# Designing a minibinder against an AbrB family regulator

The target is an AbrB family transcriptional regulator from Pandoraea.

Target sequence: MMAVRSLSNTGDFMSSLKFVHRGCAVDIEIRARTMLWDITIEITPFDGVELITPFGPRKLKWPRTQEFAVLQNALVDEVCEAIDRRLVGG

Starting binder: SEEEEEEVSPEEFEELVEAFEQLLGPAAARRLREFARGNPYLRRYYMEKVRRMMEEYFPPALRRQFQ

Predicted starting complex, target first:
Amino acid sequence: MMAVRSLSNTGDFMSSLKFVHRGCAVDIEIRARTMLWDITIEITPFDGVELITPFGPRKLKWPRTQEFAVLQNALVDEVCEAIDRRLVGG
Amino acid sequence: SEEEEEEVSPEEFEELVEAFEQLLGPAAARRLREFARGNPYLRRYYMEKVRRMMEEYFPPALRRQFQ
Repeated sequence: MMAVRSLSNTGDFMSSLKFVHRGCAVDIEIRARTMLWDITIEITPFDGVELITPFGPRKLKWPRTQEFAVLQNALVDEVCEAIDRRLVGG
Repeated sequence: SEEEEEEVSPEEFEELVEAFEQLLGPAAARRLREFARGNPYLRRYYMEKVRRMMEEYFPPALRRQFQ
């Protein structure tokens, strides 16, 4: 009796958030797994934007301790702050 | 308790180990495997401890991942 609801959405749930911050294209993907969020973050500077240290693709495995919206908002804040710290020449 | 009665599947345990290693380093992951060897309810115990830790130290713990 386990096929009655959209519980499979939890196992296959994926969210993609794309935005631009200070000349960097940001792509945050969050996939729900049983016990954690699988998070993939790519940050791509536009032409003329220089970072002190380039971001490589980042993969995080985060326990499902916060609701999705809380986690997503915190990720956006932390990514934006990380970009700010690494910009060359502003 | 109710949580101690539920077994942690091997797949769920590996998710926990993945998160532990990333968050706390390989030594912590090895300790988790050692303590949880052969005891699914101990795996659940450590999963709950990590969960409580991350709730208490969020967002600083998240910020650390972006250093």

All structures and binding effects described here are computed, not measured.

## Round 1: E15P/E55M

Binder E15, in helix 1, lies against target R33 through L36, forming a salt bridge with R33 and hydrogen bonds to the T34 and M35 backbone. Binder E55, in helix 3, touches target T65.

The predicted verdict is a loss. No reliable pose emerges. Proline may disrupt those bonds and the helix, although E55M could contribute.

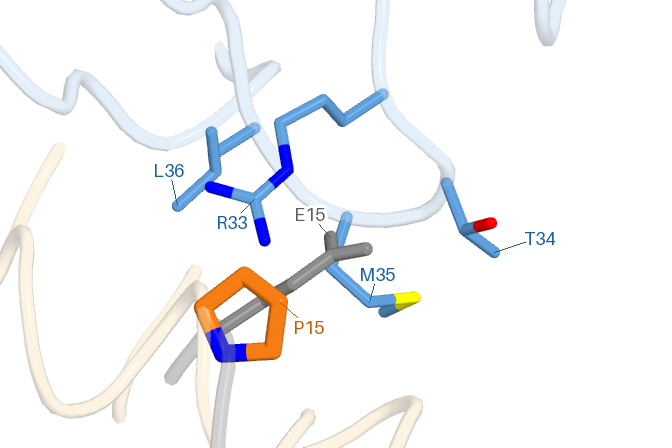
E15P overlaid on the earlier pose, with the old side chain gray, the new one orange and target R33 through L36 blue. Throughout, dashed lines are the polar contacts of just the one model drawn; the text follows the consensus of the predictions, so the two can differ.

## Round 2: E12H/P59Y

Binder E12, in helix 1, rests on target T34 and M35, while P59, in helix 4, grazes target E78.

The variant is expected to keep the affinity of the template, the best design so far, and is not adopted. Histidine retains both contacts, suggesting that they need no negative charge. Tyrosine meets target A74.

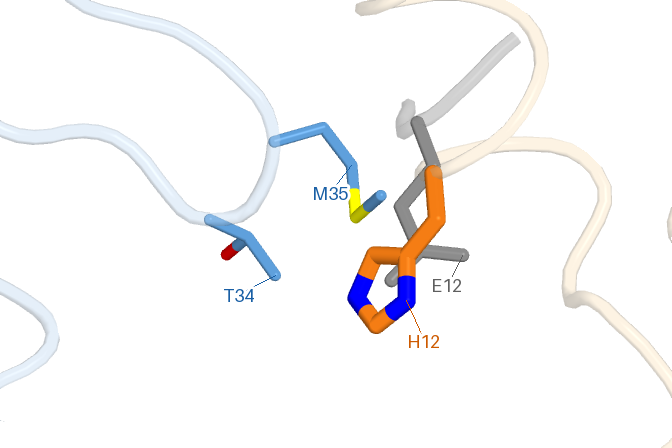
E12H beside target T34 and M35.

## Round 3: M54F/A61L

Binder M54, in helix 3, contacts target W62, P63 and T65. A61, in binder helix 4, touches the same tryptophan.

This variant is predicted to associate far more readily and becomes the template. Phenylalanine covers target W62 and P63, and leucine meets W62. Larger hydrophobic side chains probably bury the tryptophan better, though neither mutation is tested alone.

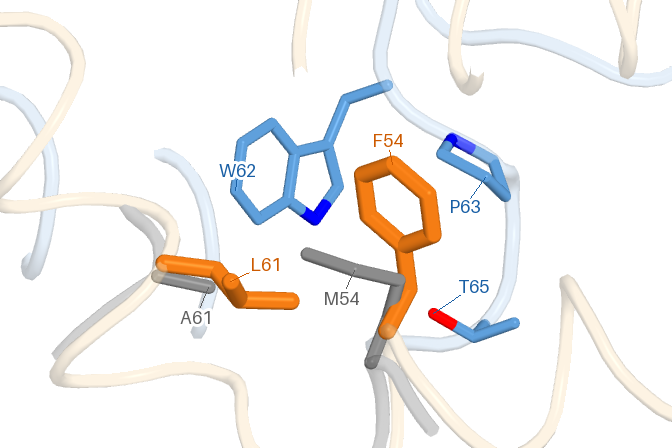
M54F/A61L with target W62, P63 and T65.

## Round 4: E12Y/E15R

Both binder glutamates face the target loop at T34 and M35, where E15 bonds to the backbone.

The computed effect on binding is strongly negative. The binder cannot be placed reliably. Arginine plausibly forfeits the hydrogen bonds and repels target R33, while tyrosine's share is unknown.

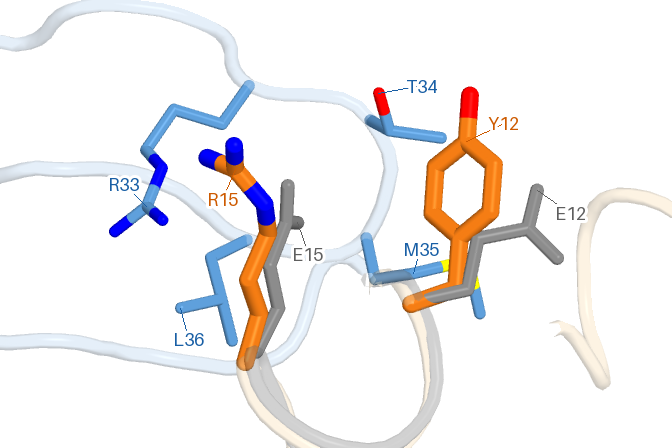
E12Y/E15R overlaid on the earlier pose, near target R33 through L36.

## Round 5: L62W/Q67Y

Binder L62, in helix 4, sits among target W62, A74, L75 and E78. The binder's terminal Q67 makes a backbone hydrogen bond to target R86.

The modelled outcome for engagement is a loss. The new tryptophan reaches target I39 but leaves A74, and tyrosine only brushes target R58 and R86. Despite new polar contacts nearby, the bonds to target R85 and R86 disappear, perhaps because added bulk shifts the helix.

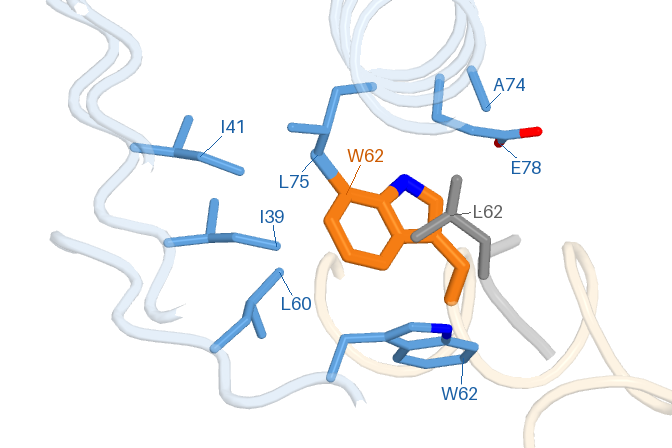
L62W among target I39, W62, A74, L75 and E78.

## Round 6: Y41E/E55R

In binder helix 3, Y41 has no lasting target contact and E55 touches target T65.

This binder is expected to bind more avidly and becomes the template. Arginine still touches target T65, position 41 stays free, and binder Q65 gains a backbone hydrogen bond to target R58. The mutated residues' own contacts do not explain the gain.

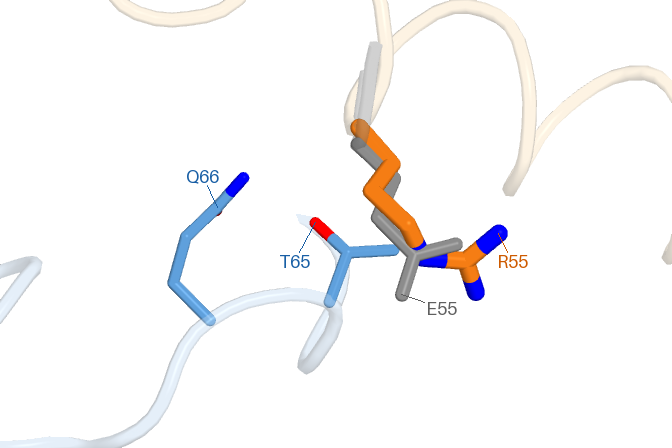
E55R beside target T65 and Q66.

## Round 7: E12W/F58I

Binder E12 touches target T34 and M35. F58, in the binder loop after helix 3, spans target W62, Q66, V70, L71 and A74.

The predicted verdict is a large loss. Tryptophan preserves the contacts at position 12, but isoleucine reaches only target W62 and Q66. A short, branched side chain probably underfills this patch, though E12W may also cost something.

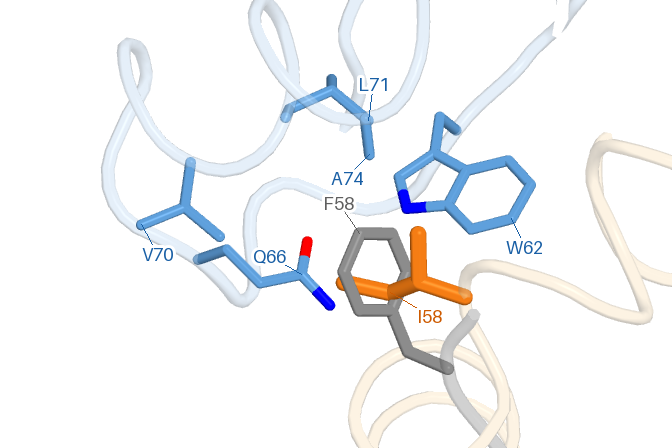
F58I with target W62, Q66, V70, L71 and A74.

## Round 8: E15D/L61I

Binder E15 bonds to the backbone of target T34 and M35, and binder L61 leans on target W62.

The variant is predicted to lose affinity. Isoleucine keeps its contact. Aspartate forms a salt bridge with target R33 but drops the backbone bonds, suggesting that reach matters beyond charge alone.

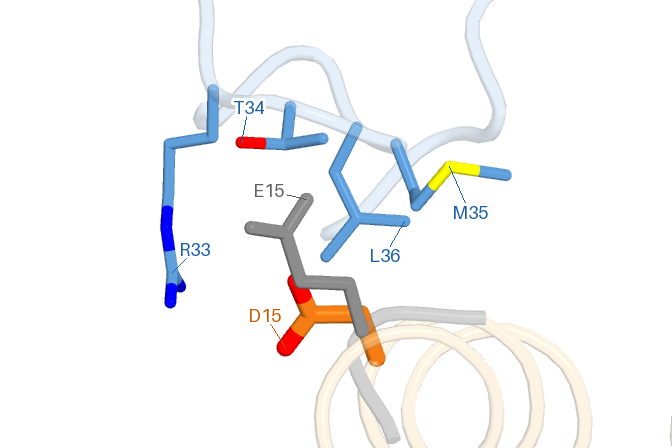
E15D beside target R33 through L36.

## Round 9: F35L/N39D

Binder F35, in helix 2, and N39, in the following loop, make no persistent target contact.

The variant is modelled to associate about as readily as the template, which stays. Both positions remain outside the interface. Binder E15 gains a salt bridge with target R33, without apparent benefit.

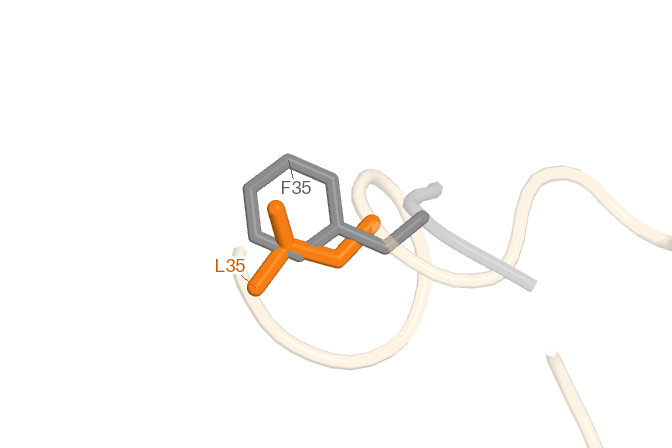
F35L, with no target residue close enough to draw.

## Round 10: E6R/L23V

Neither binder E6, in the opening loop, nor L23, in helix 1, steadily touches the target in this template.

The predicted effect on binding is positive, and both mutations carry forward. Neither new side chain engages the target. Binder F54 gains a backbone hydrogen bond to target Q66, while binder E18 loses its salt bridge with target K61. The cause may be indirect and remains unclear.

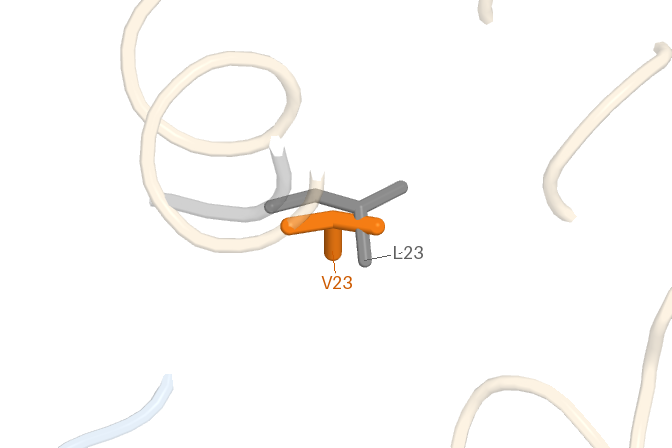
L23V, with no target residue within drawing range.

## Round 11: R51S/L62F

Binder R51, in helix 3, rests on target T65. Binder L62 contacts target W62, A74, L75 and E78.

The computed outcome for engagement is a loss. Serine hardly reaches T65. Phenylalanine picks up target L71 as binder F58 loses it, so the rings may compete for space.

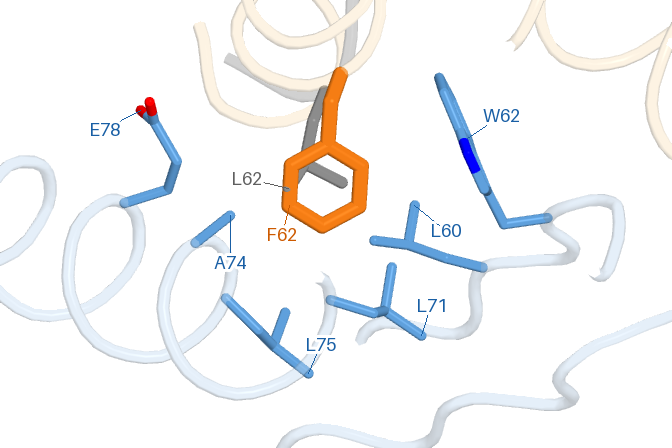
L62F among target W62, L71, A74, L75 and E78.

## Round 12: E7P/M47A

Binder E7, in the opening loop, has no stable target contact. M47, in binder helix 3, skims target M35.

This binder is expected to bind about as avidly as the template and is not adopted. Neither replacement holds a contact, suggesting that these positions contribute little.

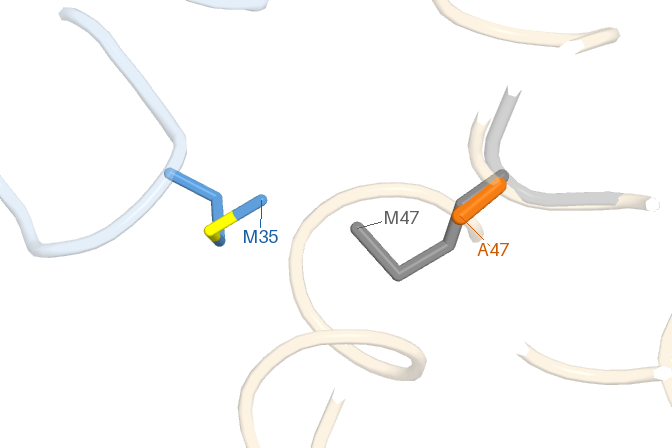
M47A near target M35.

## Round 13: E12Q/E15K

Binder E12 and E15 both touch target T34 and M35, with E15 also reaching R33 and L36.

The predicted verdict is a large loss. Glutamine keeps only M35, lysine just grazes L36, and binder E18 loses its salt bridge with target R33. Lysine cannot accept hydrogen bonds as glutamate does, which probably helps release this loop.

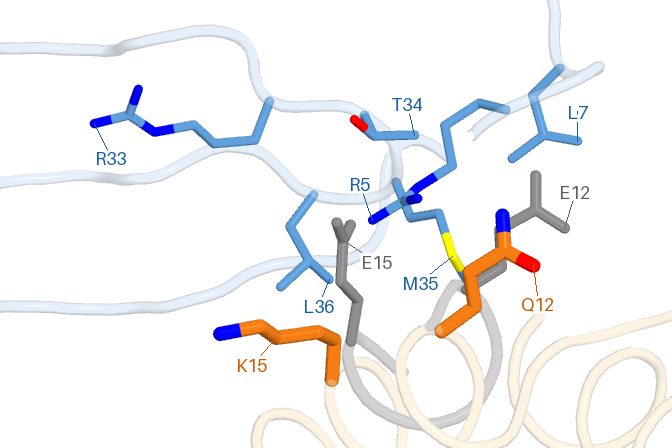
E12Q/E15K near target R33 through L36.

## Round 14: R55Y/F66E

Binder R55 brushes target T65 and Q66. F66, in binder helix 4, nestles among target I41, F55, L60, L75, E78 and V79.

The variant is predicted to lose much of its affinity. No dependable pose results. Placing a carboxylate in a largely hydrophobic pocket beside target E78 is probably costly, though R55Y cannot be excluded.

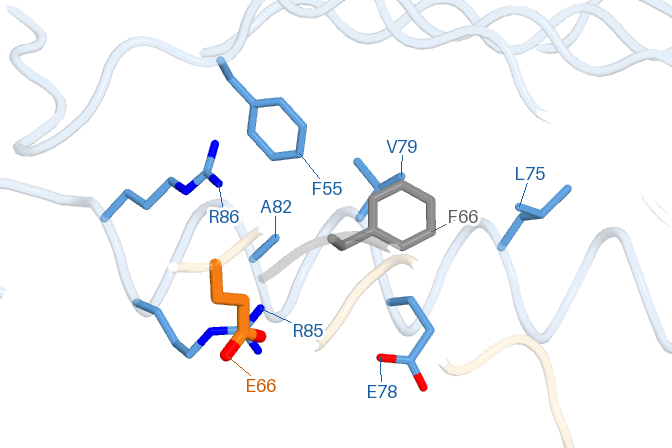
F66E overlaid on the earlier pose, near target F55, L75, E78 and V79.

## Round 15: R51E/F58M

Binder R51 touches target T65, while binder F58 covers target W62, Q66, V70, L71 and A74.

The variant is modelled to associate less readily than the template. Glutamate keeps T65, but methionine misses V70 and L71. A flexible chain may cover this surface less well than a flat ring.

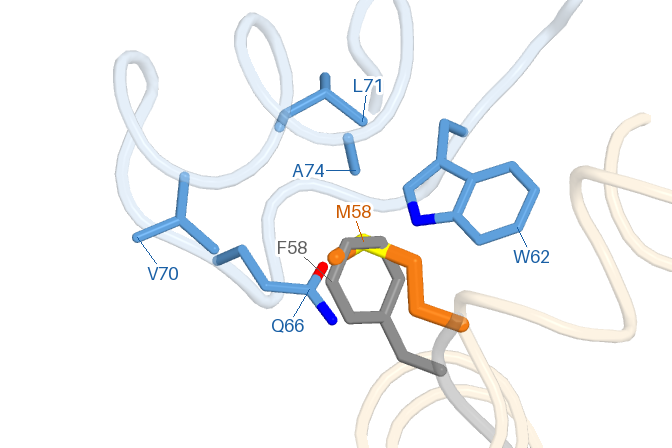
F58M with target W62, Q66, V70, L71 and A74.

## Round 16: E15F/F58Q

Binder E15 bonds to the target loop at T34 and M35, and binder F58 bridges target W62 and the neighbouring helix.

The computed effect on binding is strongly negative. Phenylalanine touches only target L36, and glutamine makes only a hydrogen bond to target Q66. Each site appears to receive unsuitable chemistry: a ring where an acceptor was, and an amide against hydrophobic surface.

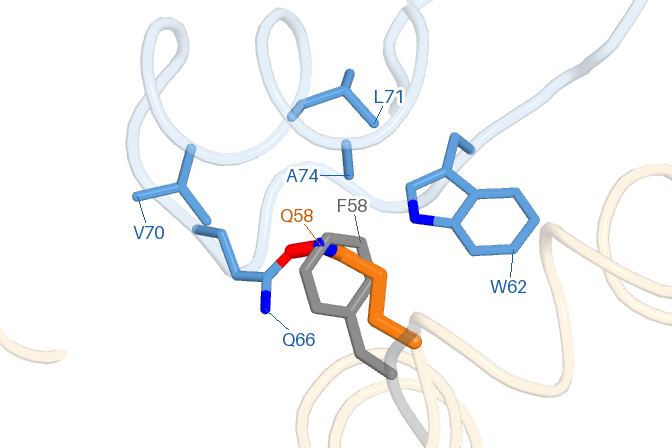
F58Q with target W62, Q66, V70, L71 and A74.

## Round 17: Q65W/Q67E

Near the binder's C terminus, Q65 touches target L60 and makes a backbone hydrogen bond to target R58. Binder Q67 makes one to target R86.

The predicted outcome for engagement is a loss. Both bonds vanish, and glutamate only skims target R85 and R86. Tryptophan touches target L60 while binder F66 loses it, possibly through crowding.

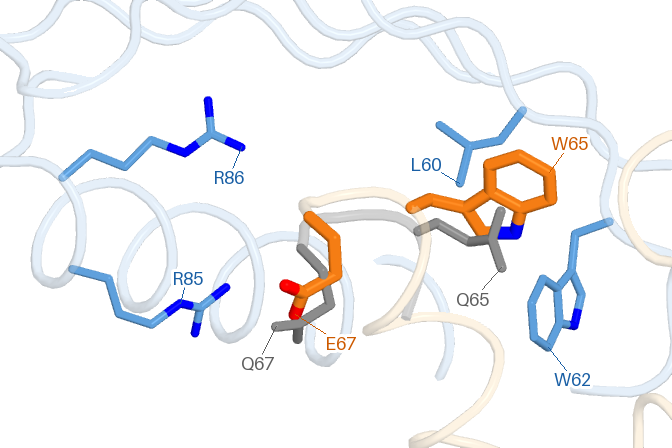
Q65W/Q67E with target L60, W62, R85 and R86.

## Round 18: E12F/F54Y

Binder E12 touches target T34 and M35, and binder F54 lies on target W62 and P63.

This binder is expected to bind far less avidly than the template. Those contacts survive, and tyrosine adds target T65, so the contacts do not explain the drop. A buried hydroxyl or a hydrophobic ring at position 12 might be responsible.

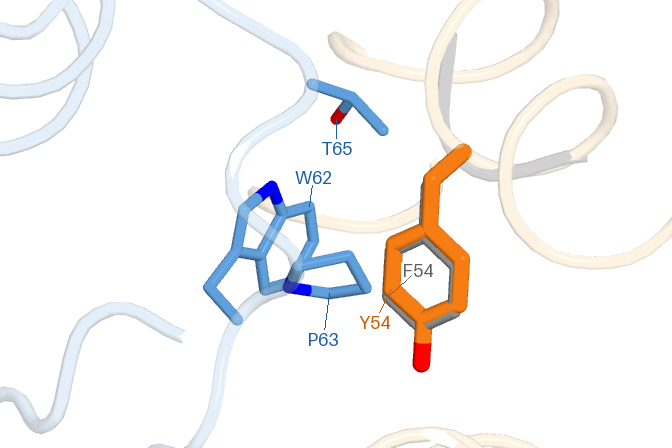
F54Y with target W62, P63 and T65.

## What the target wants

The best design comes from round 10 and carries E6R/L23V/Y41E/M54F/E55R/A61L. It is predicted to bind far better than the start, with a confidently modelled interface.

Final binder: SEEEEREVSPEEFEELVEAFEQVLGPAAARRLREFARGNPELRRYYMEKVRRMFREYFPPLLRRQFQ

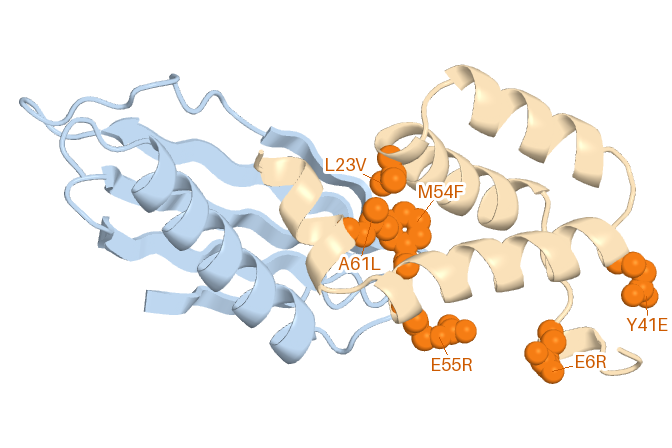
The final complex, with the target pale blue, the binder pale orange and side chains changed from the start as orange spheres.

Because mutations come in pairs, preferences at single positions are inferences. The predictions favor hydrophobic cover around target W62, supplied by binder F54, F58, L61 and L62, with binder F66 in the adjacent pocket. Fit appears to matter: variants fare worse with tyrosine at 54, nonaromatic residues at 58, aromatics at 62 or glutamate at 66.

At the polar edges, the predictions favor glutamate at binder position 15, long enough to reach the backbone of target T34 and M35. They also favor keeping binder Q65 and Q67, with their backbone bonds, and R51 against target T65. Binder position 12 tolerates histidine, but glutamate is the cautious choice. Above all, they argue against reversing the charge at binder position 15 or giving up the rings at 58 and 66.